Notes on a Binder for an AsnC Family Regulator

The target is an AsnC family transcriptional regulator from Bifidobacterium; the sequence shown may be only one domain of it.

Target sequence: MTEHKGDGSSALDIHGLLEVDYPPVSLDDVDRRLLMLLNEDSSRSQRSLASQLGVSAPTVAERMQRMQRMHVIEHKGIVTNHSALGYPILVVMPMSIEQDANPARIVTALREIPLLTELLLLTGSYDMMARFVVRDHKQLQWLLLERVWSIPGLRHVETMISLGTLCRRSELDVALNDESRNDE

Starting binder, the first baseline: MEEEKETFTISLKNATKEEAREAFDILEEFMEQNEGARLKKITLDKTEDGGRADFEIELEIDREEEE

Here is the predicted structure of the unmutated complex.
């Protein structure tokens, strides 16, 4: 538990910070068609799904439950427009941390900021990337000077403002449309 | 190809939060008075003096057609 011995293990606890890495789940044609139908319209009833798939409603229910247990489906929600919600400024903030900093403490401090929408650990030149949404430049000032500036262990913070989203595609869109998935 | 874009930068070396706030205030007033100005990048590099950082704000001014 002692880190003061000048060792190079400043990356301790990274595994404790990361999500569980789930192995690929075997999905058959029914599973894939079910996901396809939900991707088109997630409000479809189990009866409607069963009818379109040519299976029973209990089969649809079991397949959905299995995909939830196996983390294929993490949760159901809606996609919203951040500008329409009153948060027109999308901020991308790559960060480097001090060599001997505790990443877990930095992650905790960042997660406590209510404007945070996404936080990634990275390989490469930066250690982390955070995404925020803010209402205006006053809130950006507060975010940077009153919250981010005060986090011990951050060395370099770059703040970039999104000029717009030119493409948004989900991982599901990729998985269902990847023509190379049939290679053996 | 033609450069209608201008860049305005404020750089503070070893600044306090209060000095950085003043820089923000200046740039916000400038942006309110210049419709084509937008915030391009802010860089913060914490220095060895506790509570201080090298702080830089870049604005980009786009002189596009008004309606």
């Amino acid at each position: 538990m002692t880190e003061h011995k000048g060792d190079g293990s400043s990356a301790l606890d990274i595994h404790g910070l990361l999500e569980v890495d789930y192995p690929p789940v075997s999905l058959d044609d029914v599973d894939r068609r079910l996901l396809m139908l939900l991707n088109e319209d997630s409000s479809r009833s189990q009866r409607s799904l069963a009818s379109q798939l040519g299976v029973s409603a209990p089969t649809v229910a079991e397949r959905m439950q299995r995909m939830q247990r196996m983390h294929v489906i993490e949760h159901k929600g809606i996609v919203t427009n951040h500008s329409a919600l009153g948060y027109p400024i999308l901020v991308v903030m790559p960060m480097s941390i001090e060599q001997d900093a505790n990443p877990a403490r930095i992650v905790t401090a960042l997660r406590e900021i209510p404007l945070l929408t996404e936080l990634l650990l990275l390989t490469g030149s930066y250690d982390m990337m955070a995404r925020f949404v803010v209402r205006d430049h006053k809130q950006l000032q507060w975010l940077l000077l009153e919250r981010v500036w005060s986090i011990p262990g951050l060395r370099h913070v770059e703040t970039m403002i999104s000029l717009g989203t030119l493409c948004r595609r989900s991982e599901l869109d990729v998985a269902l449309n990847d023509e190379s998935r049939n290679d053996e | 190809m033609e450069e209608e874009k201008e860049t305005f930068t404020i750089s503070l070396k070893n600044a306090t939060k209060e000095e950085a706030r003043e820089a923000f205030d200046i740039l916000e007033e400038f942006m309110e008075q210049n419709e084509g100005a937008r915030l391009k990048k802010i860089t913060l590099d914490k220095t060895e003096d506790g509570g201080r950082a090298d702080f830089e704000i870049e604005l980009e001014i786009d002189r596009e057609e008004e309606e």

Every structure and every outcome below is computed from predicted complexes, judged at the interface, and none is measured.

1. The first mutant carries K17->W/R38->M/K46->Y. In the baseline, helix residue K17 rests on the target's W149 and hydrogen-bonds to S150. R38, at the start of strand 2, only grazes L163. K46, further along that strand, covers W149 and hydrogen-bonds to the backbone of W149 and I151. Relative to the baseline, the triple substitution is predicted to leave complex formation unaffected, so the baseline stands. W17 now reaches L145 as well as W149, and Y46 spreads over W149, L154 and R155. A likely reason is that large aromatic rings replace the lost lysine contacts with surface contact of their own.

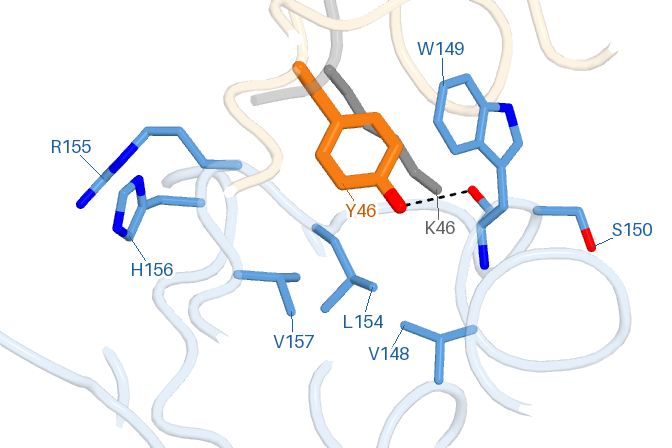
K46->Y in close-up, with the old side chain in gray, the new one in orange and target residues V148 to S150 and L154 to V157 in blue. The close-ups each come from a single predicted structure, whose polar contacts are dashed; the description keeps to bonds found in a majority of the models.

2. The next mutant is R38->K/L44->Y/R52->Q. L44 sits mid-strand against the target's L144 and W149, while its backbone pairs with V157. R38 and R52, a loop residue near W149, make only slight contact. Scored R38->K/L44->Y/R52->Q. Verdict: a large predicted loss, and the baseline is kept. Y44 hydrogen-bonds to the backbone of V148 and W149 but no longer touches L144, and F55 of the binder loses L144 and L145. Placing a polar hydroxyl in a greasy patch may be part of the cost, though three changes came together and none can be blamed alone.

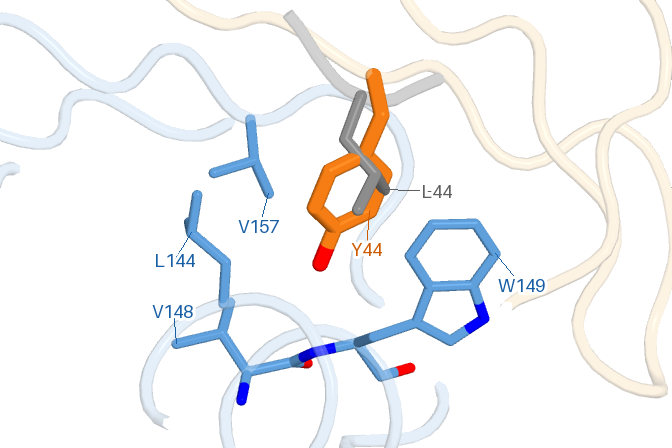
L44->Y in close-up, with target residues L144, V148, W149 and V157.

3. Now a single substitution, R52->H, in the loop between strands 2 and 3, where the arginine just brushes W149. With R52->H in place, predicted binding stays level, and the baseline does not change. The histidine brushes W149 in the same way. K46 and F55 lose their contact with that tryptophan in this model, yet the prediction hardly moves. A side chain with so little contact probably has little to give up.

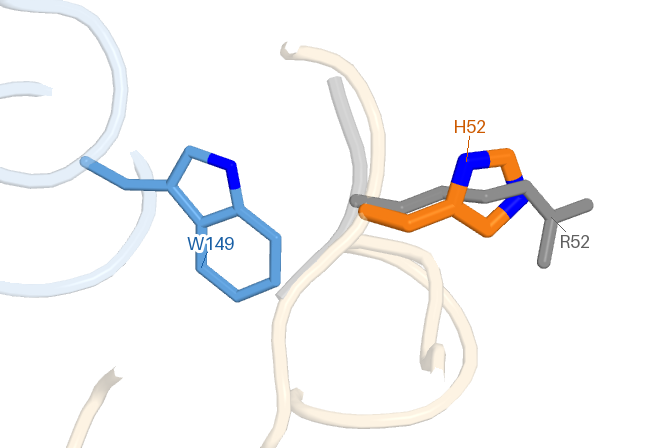
R52->H in close-up, with target residue W149.

4. This mutant combines D25->A/T43->V/L44->F. D25, on the helix, forms a salt bridge with the target's K138; T43 lightly touches H156, V157 and E158; L44 rests on L144 and W149. Relative to the baseline, the trio seems to disfavor complex formation, a plain predicted loss, so it is dropped. A25 touches nothing steadily, V43 lies against E158, and F44 shifts to V148, W149 and V157. The missing salt bridge is a tempting explanation, but the first mutant also lost it and held level. The contacts do not settle which substitution matters.

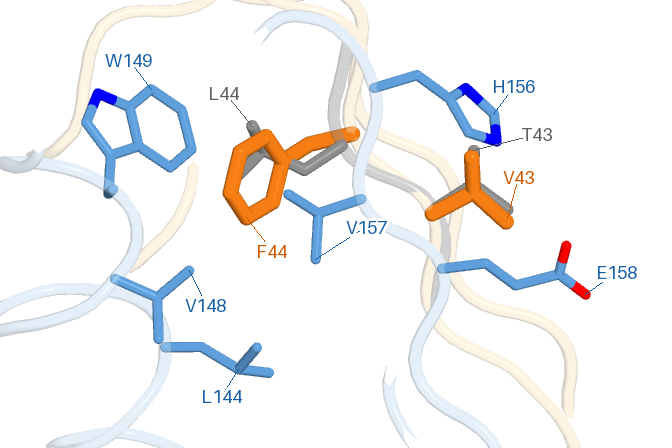
L44->F and T43->V in close-up, with target residues L144, V148, W149 and H156 to E158.

5. Three substitutions fall on strand 2: L39->E/K40->G/T43->H. L39 covers the target's I161, K40 skims T159 to I161, and T43 skims H156 to E158. Scored L39->E/K40->G/T43->H. Verdict: predicted loss, and the baseline stays. E39 touches H137 and I161, G40 keeps only faint contact, and H43 settles on H156. An acid against an isoleucine is a poor chemical match, and glycine tends to loosen a strand. Either could contribute, but the set does not separate them.

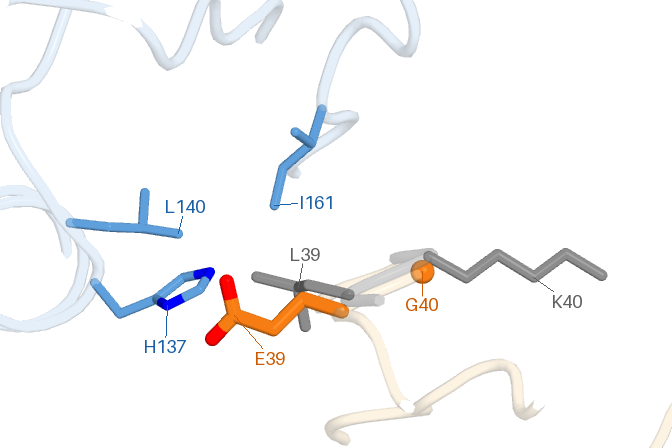
L39->E and K40->G in close-up, with target residues H137, L140 and I161.

6. L44->A tests position 44 by itself. The leucine it replaces fills space against L144 and W149. With L44->A in place, predicted binding falls by a large margin, and the baseline is retained. The backbone pairing with V157 survives, but the alanine side chain reaches neither L144 nor W149. The likely lesson is about size: the strand still pairs, yet a methyl group is too short to fill the space the leucine occupied.

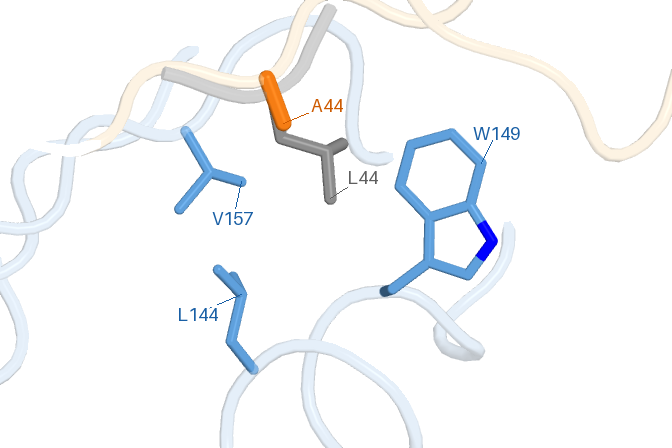
L44->A in close-up, with target residues L144, W149 and V157.

7. L44->V keeps the side chain hydrophobic but trims it by one carbon, at the same spot against L144 and W149. Relative to the baseline, L44->V seems to leave complex formation unaffected in the prediction, so nothing is carried forward. V44 still touches both L144 and W149 and still pairs with V157. K17 loses its bond to S150 and D25 its salt bridge to K138, without visible penalty. Valine is probably just large enough to keep the hydrophobic contact.

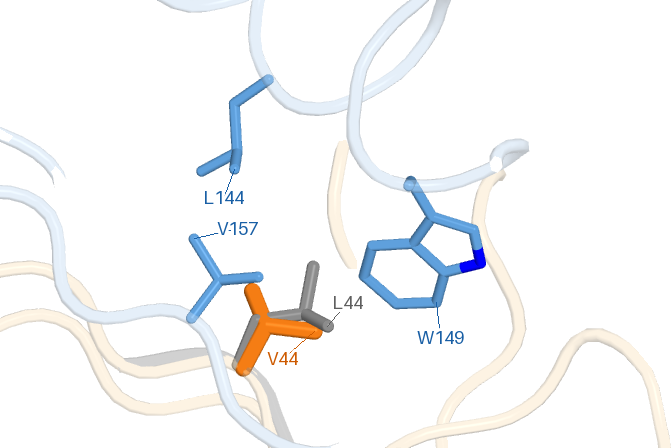
L44->V in close-up, with target residues L144, W149 and V157.

8. L44->K puts a long, charged side chain where the leucine meets L144 and W149. Scored L44->K. Verdict: predicted loss, and the baseline remains. K44 still lies along W149 and keeps the backbone pairing, but contact with L144 is gone. Length alone evidently does not suffice; a positive charge is costly to bury among leucines and a tryptophan, which is the likely reason.

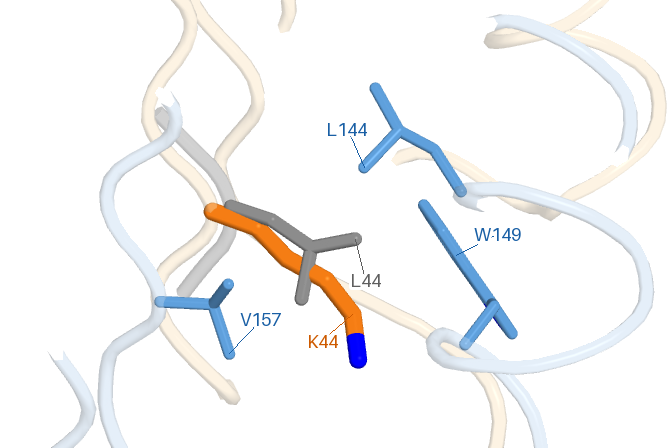
L44->K in close-up, with target residues L144, W149 and V157.

9. Attention moves to the helix with A20->L. The small alanine sits snugly against the target's L145 and W149. With A20->L in place, predicted binding falls, and the baseline is unchanged. L20 touches the same two residues, so no contact is lost at the position itself. F55, however, loses L144 and L145. The bulkier side chain may crowd its surroundings and disturb neighboring contacts.

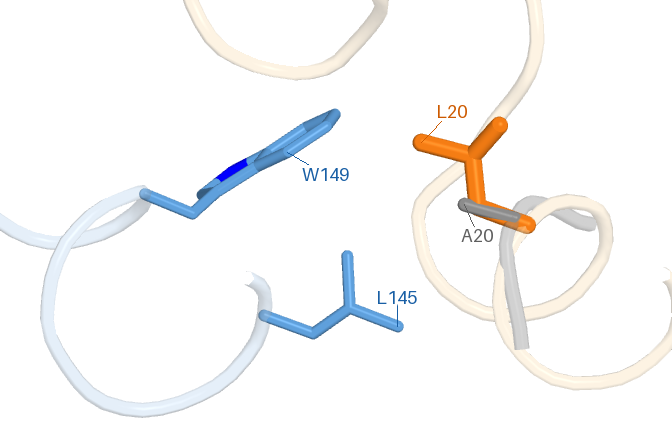
A20->L in close-up, with target residues L145 and W149.

10. A53->E changes strand 3, where the alanine rests on W149. Relative to the baseline, the substitution seems to leave complex formation unaffected, again as a prediction, so the baseline holds. E53 also touches W149. Elsewhere K46 trades its contact with W149 for L154 and R155, and K17 lets go of S150. The longer side chain can perhaps lay its carbon chain on the tryptophan, which would explain why a charge is tolerated.

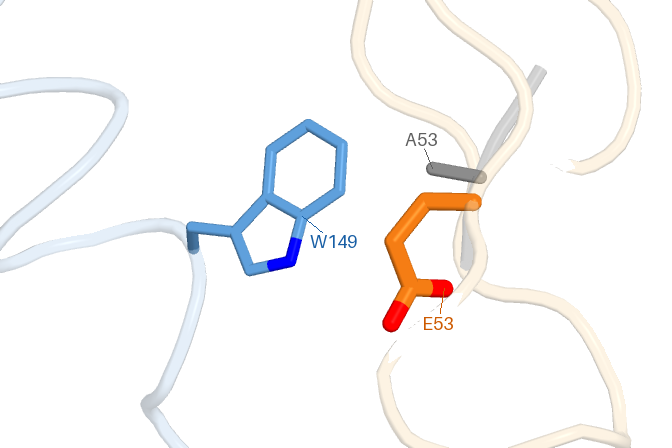
A53->E in close-up, with target residue W149.

11. L44->F returns to the leucine against L144 and W149, this time without the partners it had in mutant 4. Scored L44->F. Verdict: predicted neutral, with no change of baseline. F44 leaves L144 but gains V148 and V157 while keeping W149. One hydrophobic contact probably stands in for another. Since phenylalanine alone costs nothing here, the loss in mutant 4 points toward D25->A, T43->V or the combination.

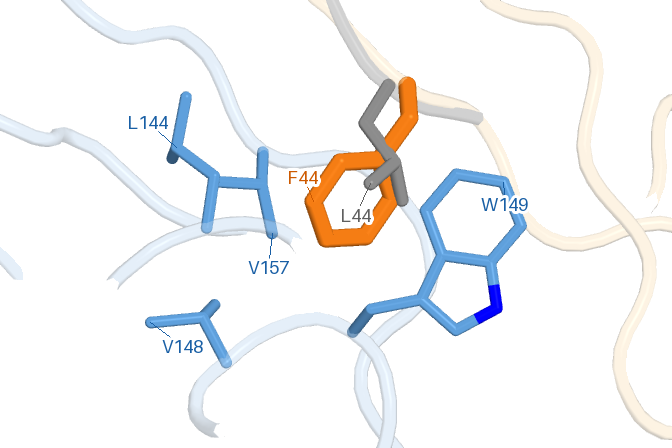
L44->F in close-up, with target residues L144, V148, W149 and V157.

12. E28->I lies further along the helix, where the glutamate touches only the target's H137. With E28->I in place, predicted binding rises, a plain gain, and this mutant becomes the new baseline. I28 reaches H137, K138 and Q141. The likely reason is that a hydrophobic side chain covers more of this helix surface, and does so without carrying a charge that must be shielded from water.

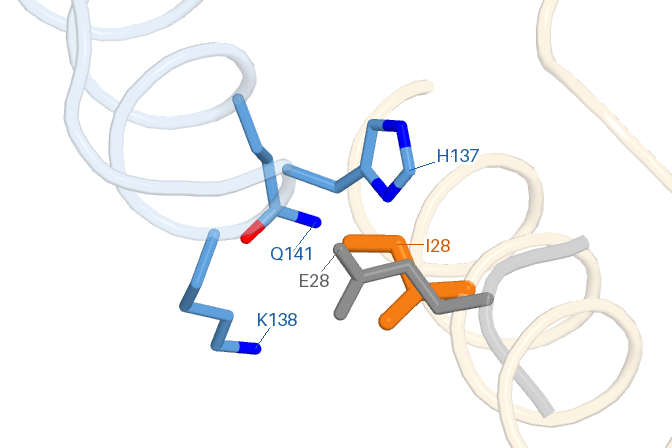
E28->I in close-up, with target residues H137, K138 and Q141.

13. On the I28 baseline, L44->M swaps one flexible hydrophobic side chain for another against L144 and W149. Relative to this baseline, L44->M is predicted to leave complex formation unaffected, and the baseline is kept. M44 holds L144 and W149 and adds V157. Nearby, G50 gains a backbone hydrogen bond to W149, while A20 loses W149 and R21 loses L145. The similar size and greasiness of the two residues fit the level result.

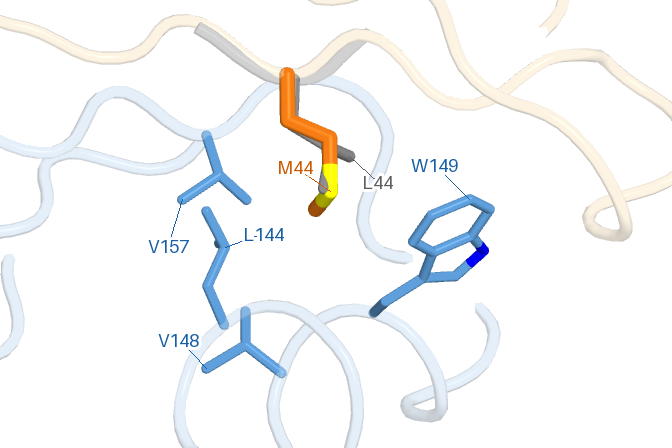
L44->M in close-up, with target residues L144, V148, W149 and V157.

14. R52->H is tried again, now alongside I28; the arginine still makes only faint contact with W149. Scored R52->H. Verdict: predicted neutral, as it was on the earlier baseline, and the baseline stays. The histidine's contact is just as faint. L44 loses L144 in this model, with no evident cost. The loop position appears indifferent to this change.

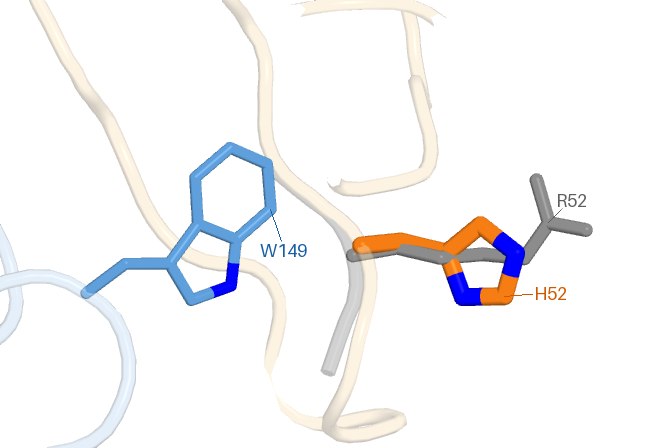
R52->H in close-up, with target residue W149.

15. A20->N replaces the helix alanine beside L145 and W149 with a somewhat larger, polar residue. With A20->N in place, predicted binding falls, and the baseline is unchanged. N20 keeps W149 but loses L145. K17 picks up a salt bridge with E146, which does not rescue the prediction. An amide probably pays a price for sitting by a leucine without a listed hydrogen bond in return.

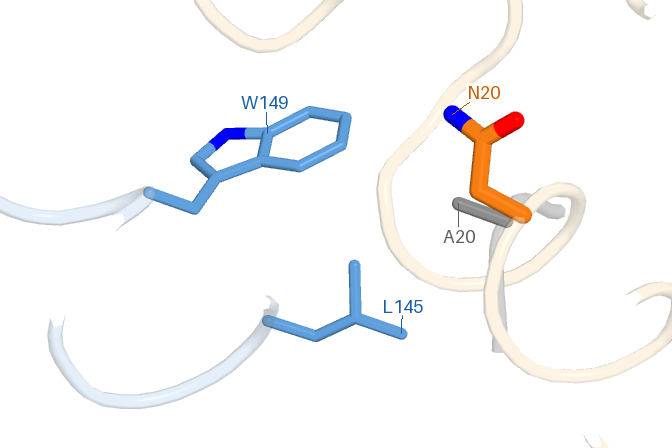
A20->N in close-up, with target residues L145 and W149.

16. This mutant makes three changes on strand 2: L39->Y/K41->L/L44->M. In the baseline L39 touches H137 and I161, K41 lies on E158, and L44 covers L144 and W149. Relative to the baseline, the trio seems to favor complex formation, a plain predicted gain, and it becomes the new baseline. Y39 adds L140 to its contacts, L41 merely skims E158 to M160, and M44 adds V157. Methionine alone was level in mutant 13, so the gain likely needs Y39, L41 or the combination. Tyrosine's broad ring is a plausible contributor.

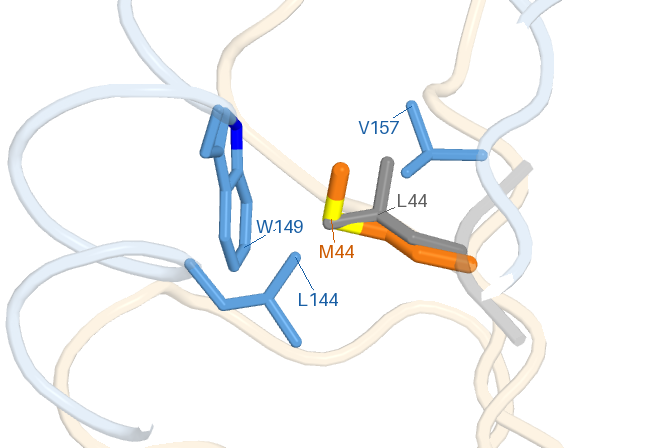
L44->M in close-up, with target residues L144, W149 and V157.

17. K17->R/Y39->I/E48->P follows. K17 now touches L145 and W149 and hydrogen-bonds to S150 and the L145 backbone; Y39 spans H137, L140 and I161; loop residue E48 has no steady contact. Scored K17->R/Y39->I/E48->P. Verdict: predicted neutral, so the baseline stays. R17 forms a salt bridge with E146, I39 retains only I161, and P48 just grazes E98. The new charge pairing may offset the contacts lost at 39, but the set cannot prove it.

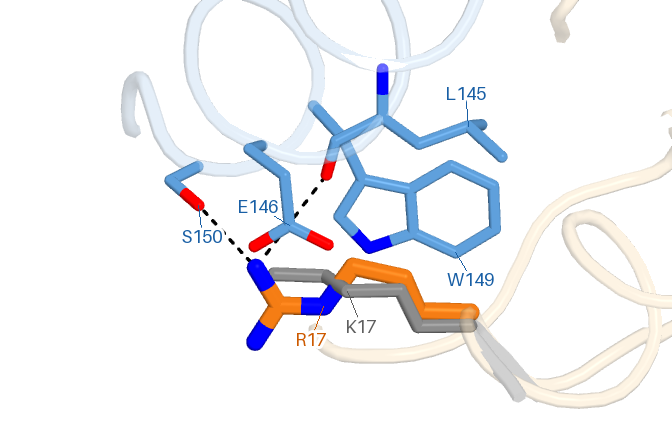
K17->R in close-up, with target residues L145, E146, W149 and S150.

18. K17->E/L41->A/R52->Q alters the same lysine, the leucine that skims E158 to M160, and the arginine near W149. With all three in place, predicted binding falls by a large margin, and the baseline is kept. E17 holds W149 but loses L145 and S150, and its negative charge sits close to the target's E146. A41 grazes only T159, and Q52 is as marginal as the arginine. Repulsion between the two acids is a reasonable suspect, though not an isolated one.

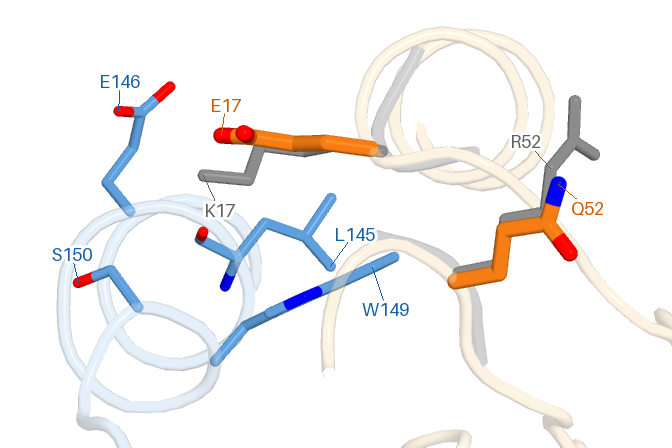
K17->E and R52->Q in close-up, with target residues L145, E146, W149 and S150.

The best design is therefore mutant 16, which carries E28->I/L39->Y/K41->L/L44->M and is predicted to be far better than the start.

Final sequence: MEEEKETFTISLKNATKEEAREAFDILIEFMEQNEGARYKLITMDKTEDGGRADFEIELEIDREEEE

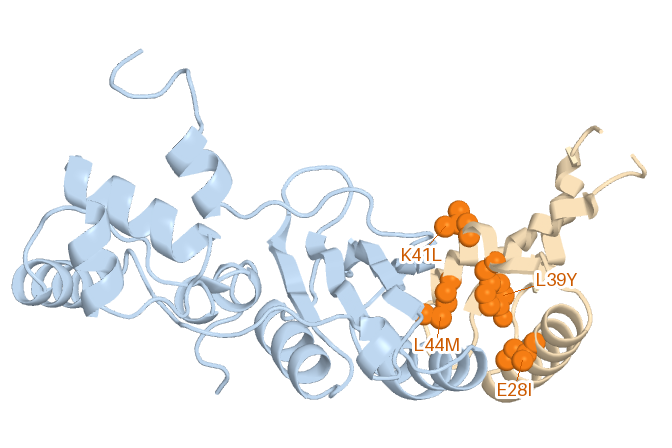
The whole final complex, with the target in pale blue, the binder in pale orange and the side chains that differ from the start as orange spheres.

What does this target want from a binder? The predictions favor a strand that pairs with the target's R155, V157 and T159 through positions 46, 44 and 42, and a helix that lies along H137 to W149. Position 44 is the best tested. It wants a hydrophobic side chain with some bulk: leucine, valine, phenylalanine and methionine are all level when tried alone, whereas alanine is too small and lysine is charged. Tyrosine there is doubtful, having been tried only in company.

On the helix, position 20 favors a small residue, since both leucine and asparagine cost something. Position 28 favors a hydrophobic one that can spread over H137, K138 and Q141. Position 17, near E146, accepts lysine, and arginine or tryptophan in combinations; an acid there is best avoided, with the caveat that it was never tested alone. At position 39, tyrosine belongs to the best design and isoleucine is tolerated in a combination, while glutamate appears only in a losing set. Leucine at 41 comes with a gain, but its own share is unknown.

Positions 52 and 53 are more forgiving: histidine at 52 and glutamate at 53 change little. Finally, a lost contact is not always a lost design. The salt bridge from D25 to K138 disappears in several level mutants, so the predictions favor securing the hydrophobic contacts around L144, L145 and W149 before chasing single charged pairs.